Nanobody variants against a Sphingomonas DUF6894 protein

The nanobody covers a surface of the Sphingomonas DUF6894 domain-containing protein where beta strands lie beside a helix and the loop that follows it. Hydrophobic side chains share this surface with several arginines and histidines.

Target sequence: MPAYRFRLCTPDHVSHLSEQRELPDLRQAMIAAHGVARRVLRRHRLSTPLHGTLDIEDEAQQPVARILLTDLARQIS

Starting nanobody: QLQLVESGGGLVQAGGSMRLSCAASRNIDFLLLGWHRQAPGKQRELVAKILITYATYADSVKGRFTISRDNTKNTVYLQMNSLKVEDTAVYYCAASDLLDDRDYWGQGTQVTVSS

The two are predicted to dock like this:
């Protein structure tokens, strides 16, 4: 089963890397990543927008997708 | 599994300062970290939480308490200044894993503020 990591990145070059997760394909990895991103946004209590991205990396540490947190925040607000 | 161990509590005079530490048993990069407290006969309440670099505080501690994290030491801190008798409580470290939305709690450390 393919493995993925999520990387939470801020504009100040600070990143937080998840542990590896086995997921069937990129579609399921995107669903999982959106779940993570929504949890990040819901747990963020400040009224200030959370600037950053949630990136999906494959087993070879290649970036394969990106979620813009400000765009997601607008969709769920 | 994640284990959280608090330290640094004790007795302090009103107006004094104290720093609490919480050591995590694994990497804290993808955790929402926080401090809660429970005074005798009261419900547990949120004191502070930190997500990435963004900290949030209860109104009762704003300007007096500071939460911080050191990911290289897997440790989160609570700096408590200008302590009041009403800050007396057991202080608990908490973490929420953003990957699976699980919550973890430490066993707590007593803080006693004397007048």

Numbering runs sequentially along each chain and follows no antibody scheme. The structures and binding effects are all model predictions, and experiments might show something different.

The first mutant has phenylalanine in place of Leu99, a residue in the binder's CDR3 loop that rests against target Phe6 and Ser18 and hydrogen-bonds through its backbone to Arg39. Predicted affinity rises sharply. The ring keeps the Phe6 contact and reaches target Arg21 and Val36, while the backbone bond holds. Binder Asp29 also shifts from target His16 to Leu17 and Ser18. The larger, flat side chain probably fills the space between strand and helix more fully, and the swap is carried forward.

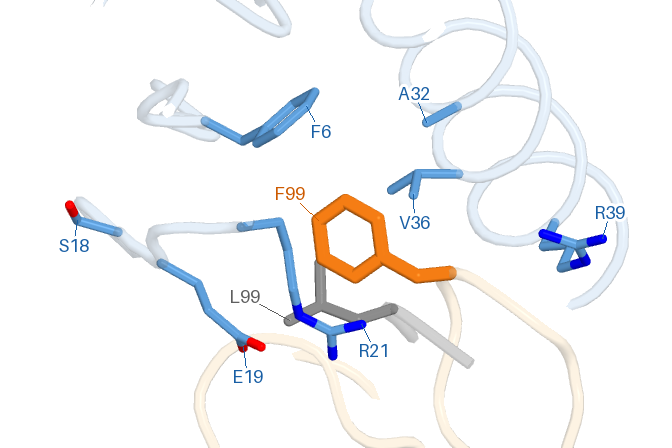
Phenylalanine (orange) in place of Leu99 (gray), with target residues including Phe6, Arg21, Val36 and Arg39 in blue. Throughout, dashed lines are the polar contacts of just the one model drawn; the text counts only contacts that most of the models share.

Next comes asparagine in place of Tyr54, whose ring extends from CDR2 to target His44 and Leu50. This mutant is predicted to bind worse than the best design so far. Asparagine only grazes target Ser47 and Thr48, and binder Asp29 loses its new strand contacts. Gains elsewhere apparently cannot make up for the missing ring.

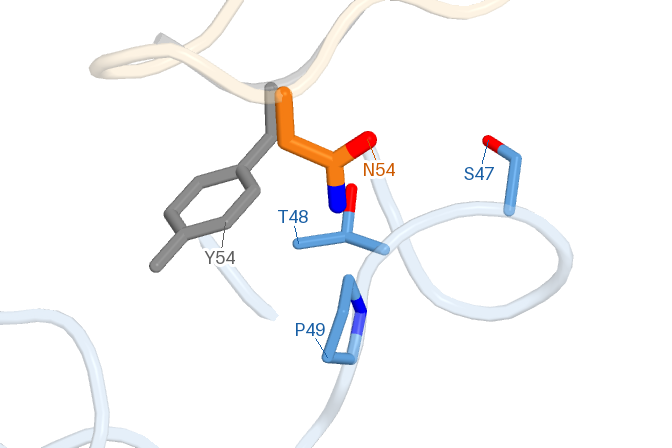
Asparagine in place of Tyr54 near target Ser47, Thr48 and Pro49, with the old binder overlaid on the new pose.

In CDR1, arginine goes in place of Asn27, which just brushes target Ser18 and Glu19. Predicted affinity is about the same. The arginine hydrogen-bonds to the Ser18 backbone, and binder Phe30 gains a backbone bond to Glu19. These bonds may do little more than replace bonds to water, and Asn27 stays.

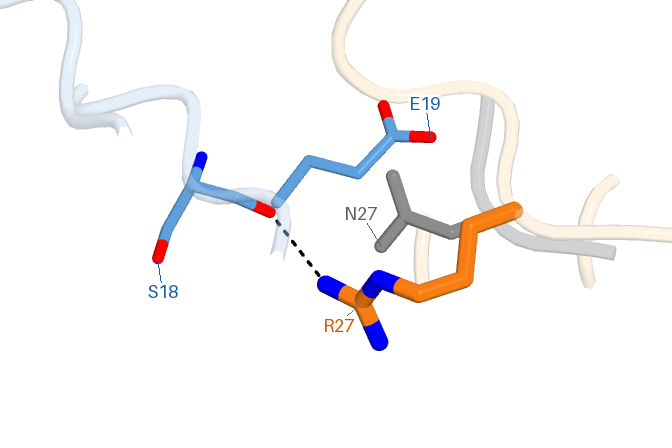
Arginine in place of Asn27, beside target Ser18 and Glu19.

Serine in place of Tyr54 again alters the side chain that meets target His44 and Leu50. Predicted affinity falls. Serine hardly reaches His44, and binder Asp29 again lets go of target Leu17 and Ser18. As with asparagine, a small polar group seems unable to cover this loop of the target.

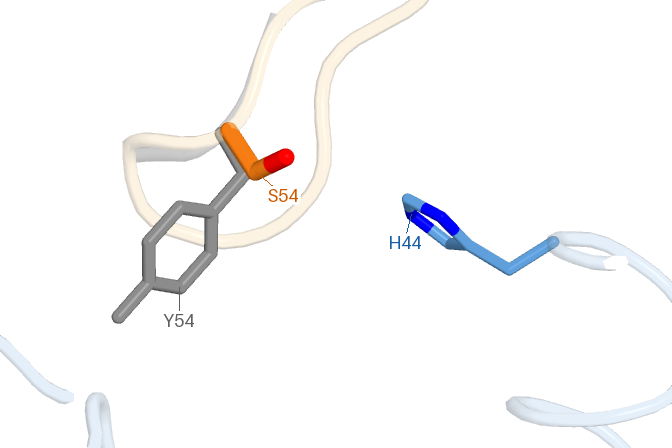
Serine in place of Tyr54 near target His44, with the old binder overlaid on the new pose.

The next swap is leucine in place of Ile52, a CDR2 residue in contact with target Leu8 and Leu17. Predicted affinity is lower. Leucine keeps both partners and adds target Thr10 and His16, so the contacts do not explain the loss. Isoleucine's branching near the backbone may simply fit better.

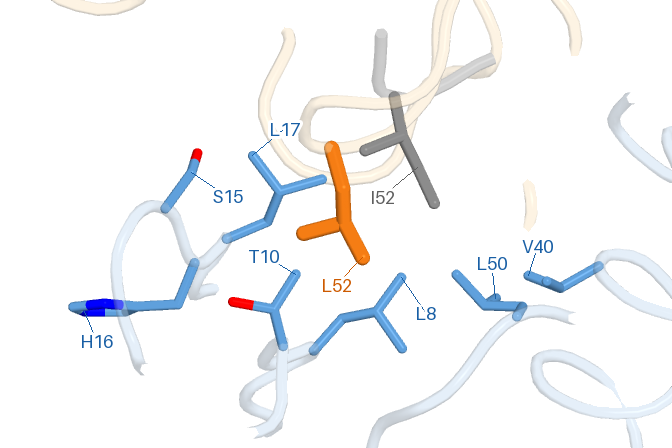
Leucine in place of Ile52, among target residues including Leu8, Thr10, His16 and Leu17.

Leucine in place of Ala55 changes a CDR2 position with no consistent target contact. Predicted affinity is essentially unchanged. The longer side chain finds no partner either, which probably explains why its hydrophobic surface adds nothing. Alanine is retained.

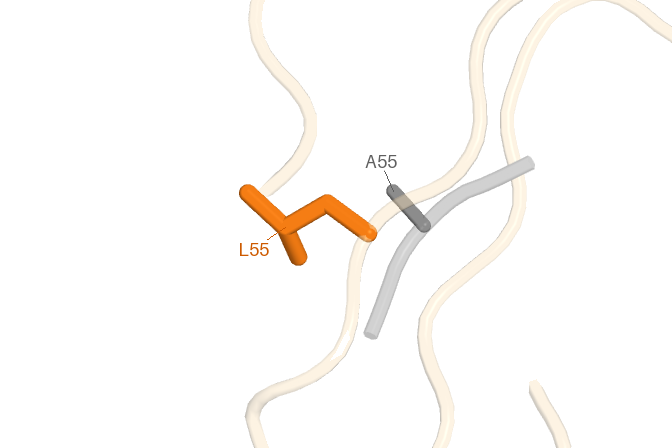
Leucine in place of Ala55, with no target residue near enough to show.

Aspartate now goes in place of Phe99, the binder ring lodged among target Phe6, Arg21 and Val36. The mutant is predicted to bind far worse, and it has no reliable pose from which to read contacts. Despite the arginines nearby, a short charged group is probably a poor substitute for a ring in this partly hydrophobic site.

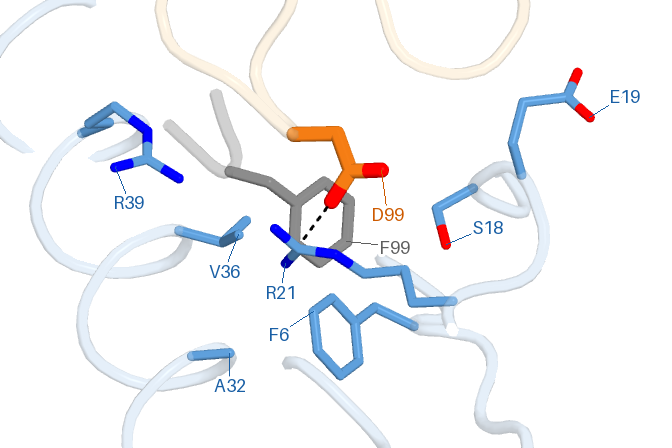
Aspartate in place of Phe99, shown with target residues including Phe6, Arg21, Val36 and Arg39.

Another mutant carries tryptophan in place of Phe30. This CDR1 ring is surrounded by target Phe6, Leu8, Leu17, Ser18, Glu19, Val36 and Leu54. Predicted affinity falls steeply, and the binder cannot be placed with confidence. A likely reason is that the pocket fits phenylalanine closely and has no room for the larger indole.

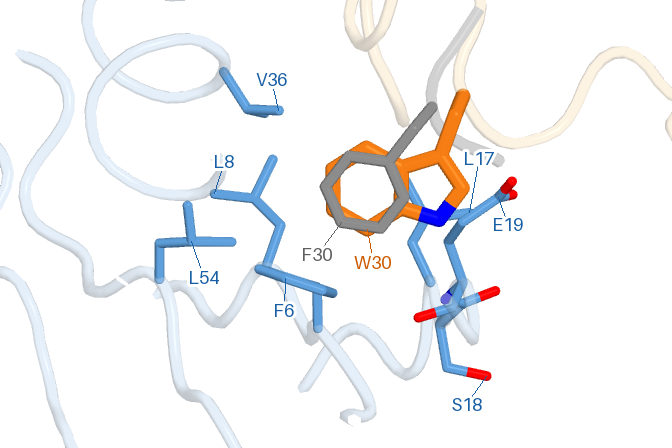
Tryptophan in place of Phe30, shown with target residues including Phe6, Leu8, Leu17 and Val36.

Asparagine in place of Phe99 puts a neutral amide where the ring meets target Phe6, Arg21 and Val36. Predicted affinity is much lower. Asparagine hydrogen-bonds to Arg21 and keeps the backbone bond to target Arg39, but loses Phe6 and Val36. The added polar bonds appear to be worth much less than that hydrophobic packing.

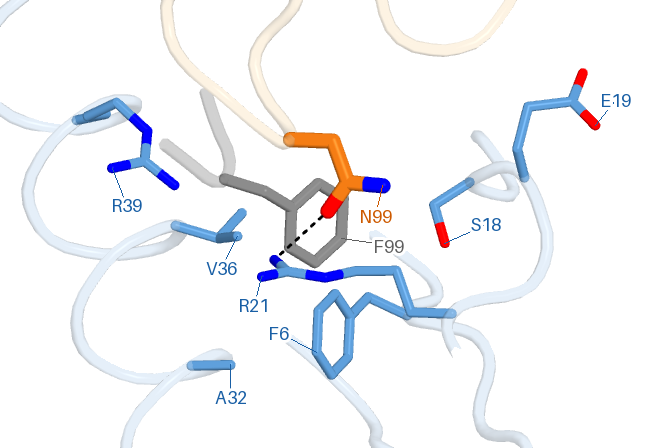
Asparagine in place of Phe99, with target residues including Phe6, Arg21, Val36 and Arg39.

Glutamine goes in place of Ala55, which has no lasting partner on the target. Predicted affinity holds about level. Glutamine also stays out of contact, and a hydrogen bond gained between binder Ser96 and target Arg43 brings no evident benefit. Position 55 seems to accept polar and nonpolar side chains alike, and the swap is set aside.

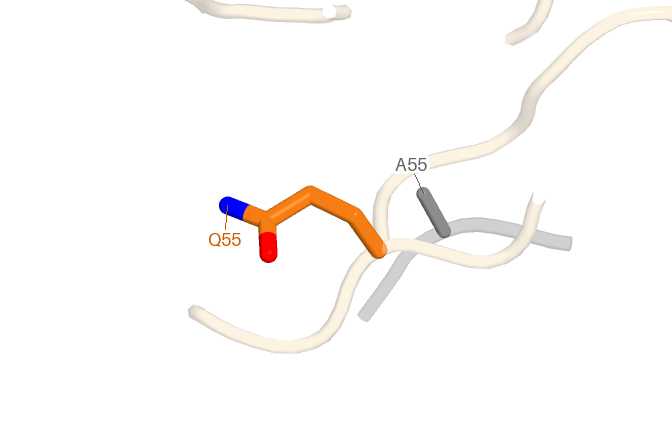
Glutamine in place of Ala55, with no target residue within drawing range.

The following mutant has glutamine in place of Lys49. This CDR2 lysine bonds to the backbone of target Arg43 in the starting design but has no stable contact in the best design so far. The mutant is predicted to bind worse. Glutamine skims target Arg43, His44 and Arg45, while binder Asp29 loses its hold on the strand. The cause may be an indirect change in how the binder sits, since the local contacts offer no explanation.

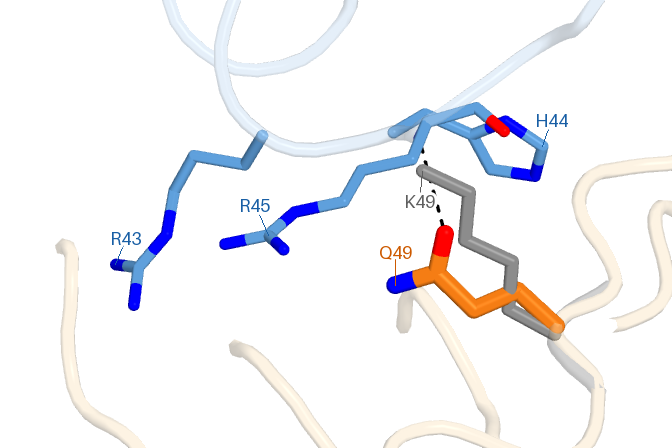
Glutamine in place of Lys49 near target Arg43, His44 and Arg45, with the old binder overlaid on the new pose.

Back in CDR1, aspartate goes in place of Leu32, which leans on Arg43 of the target helix. Predicted affinity is much higher. Aspartate stays against Arg43 and forms a salt bridge with it, so charge pairing is the likely source of the gain. Binder Asn27 also picks up a hydrogen bond to the backbone of target Ser18, and binder Tyr54 gains one to target His13. Asp32 joins Phe99 in the best design so far.

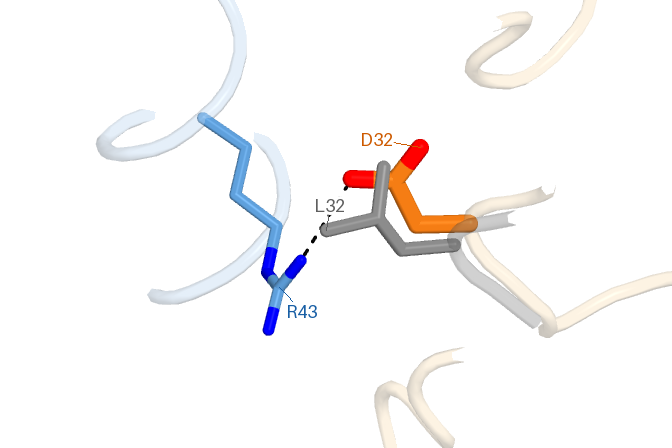
Aspartate in place of Leu32, beside target Arg43.

On this background, valine goes in place of Thr53, a CDR2 residue hydrogen-bonded to target His13. Predicted affinity barely moves. Valine has a similar shape but no hydroxyl, and it makes only a glancing contact with target Ser15. The lost bond evidently contributes little, though threonine is kept.

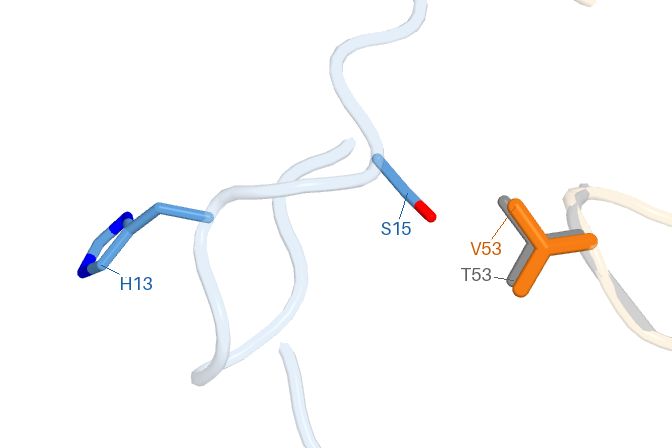
Valine in place of Thr53, near target His13 and Ser15.

Isoleucine is tried in place of Phe99, whose ring now touches target Ala32 as well as Phe6, Arg21 and Val36. Predicted affinity falls by a wide margin. Isoleucine keeps most of these partners and the backbone bond to target Arg39, but misses Ala32. Binder Arg26 also loses a salt bridge to target Glu19. Taken with the leucine, aspartate and asparagine versions, this suggests that the site needs the reach and flat face of a ring as well as hydrophobicity.

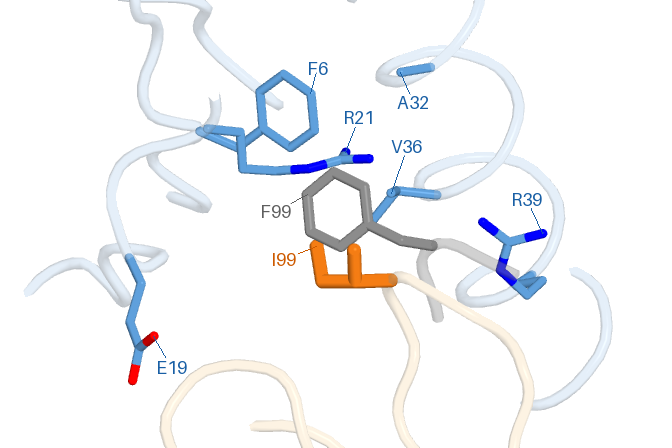
Isoleucine in place of Phe99, with target residues including Phe6, Arg21, Ala32 and Val36.

Tryptophan in place of Asp32 changes the binder residue paired with target Arg43. This mutant is predicted to bind much worse. The indole lies against the arginine but cannot form the salt bridge, and binder Tyr54 parts from target His13. Leucine also offers packing without charge, so the carboxylate looks like the important feature.

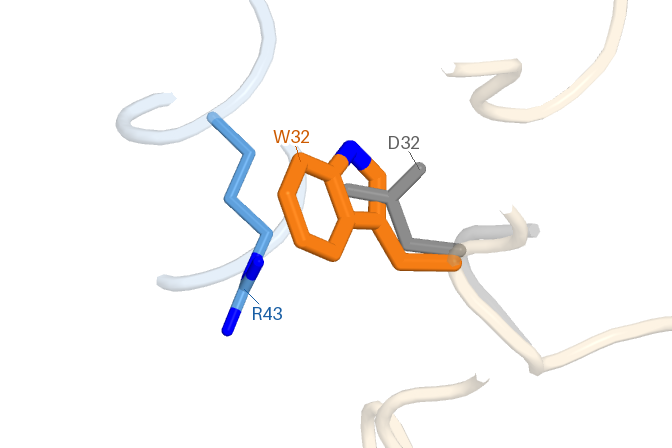
Tryptophan in place of Asp32, beside target Arg43.

Arginine goes in place of Phe30, which is nestled between the target's strands and Val36 of its helix. Predicted affinity is far lower, and no dependable binding pose emerges. Burying a positive charge among nonpolar side chains is probably costly. Together with tryptophan, this points to a pocket selective for both size and chemistry.

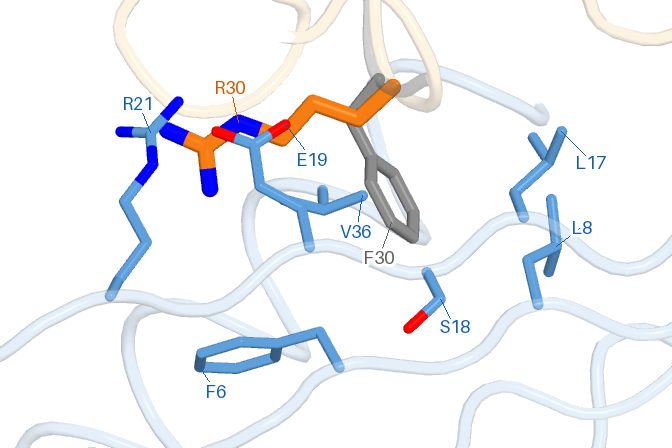
Arginine in place of Phe30, overlaid on the earlier design's pose, with target residues including Phe6, Leu8, Leu17 and Val36.

Tryptophan in place of Tyr54 exchanges a ring that bonds to target His13 and touches His44, Leu46 and Leu50. The mutant is predicted to bind about as well as the best design so far. Tryptophan keeps His44 and Leu46 and adds target Arg43, while giving up His13 and Leu50. Given the earlier losses with asparagine and serine, aromatic bulk seems to matter more here than a particular hydrogen bond. Tyrosine remains.

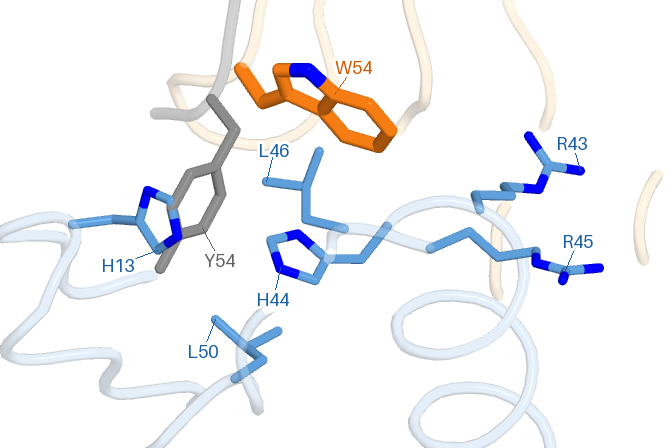
Tryptophan in place of Tyr54, with target residues including His13, Arg43, His44 and Leu46.

The best design overall has phenylalanine in place of Leu99 and aspartate in place of Leu32. It is predicted to bind far better than the starting nanobody, and its interface is modelled with confidence.

Final sequence: QLQLVESGGGLVQAGGSMRLSCAASRNIDFLDLGWHRQAPGKQRELVAKILITYATYADSVKGRFTISRDNTKNTVYLQMNSLKVEDTAVYYCAASDLFDDRDYWGQGTQVTVSS

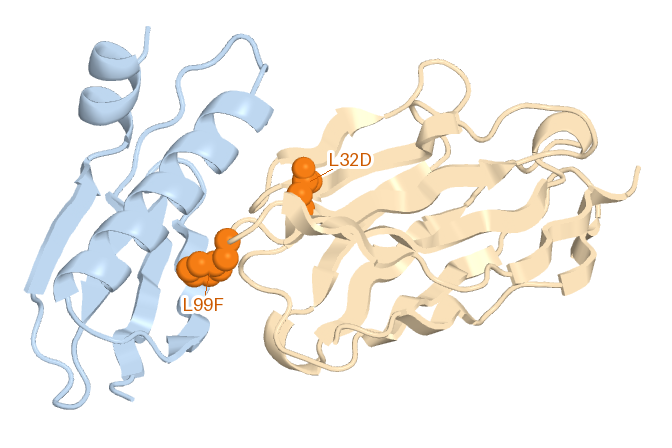
The whole complex, with the target pale blue, the binder pale orange, and binder Asp32 and Phe99 as orange spheres.

The predictions favor a binder that sets two phenylalanines, at positions 30 and 99, between this target's strands and its helix. They also favor negative charge facing the helix arginines. Binder Asp32 pairs with target Arg43, and binder Asp101, which is not varied here, forms salt bridges with target Arg39, Arg42 and Arg43. In CDR2, they prefer tyrosine or tryptophan at 54 and, for less clear reasons, isoleucine at 52 and lysine at 49. Binder positions 27, 53 and 55 tolerate the swaps tried.

The choices to avoid, by these predictions, are aliphatic or small polar side chains at 99, extra bulk or positive charge at 30, hydrophobic residues at 32 and small polar ones at 54. An added hydrogen bond does not by itself mean higher predicted affinity on this surface, where well-fitted rings and a matched charge appear to count most.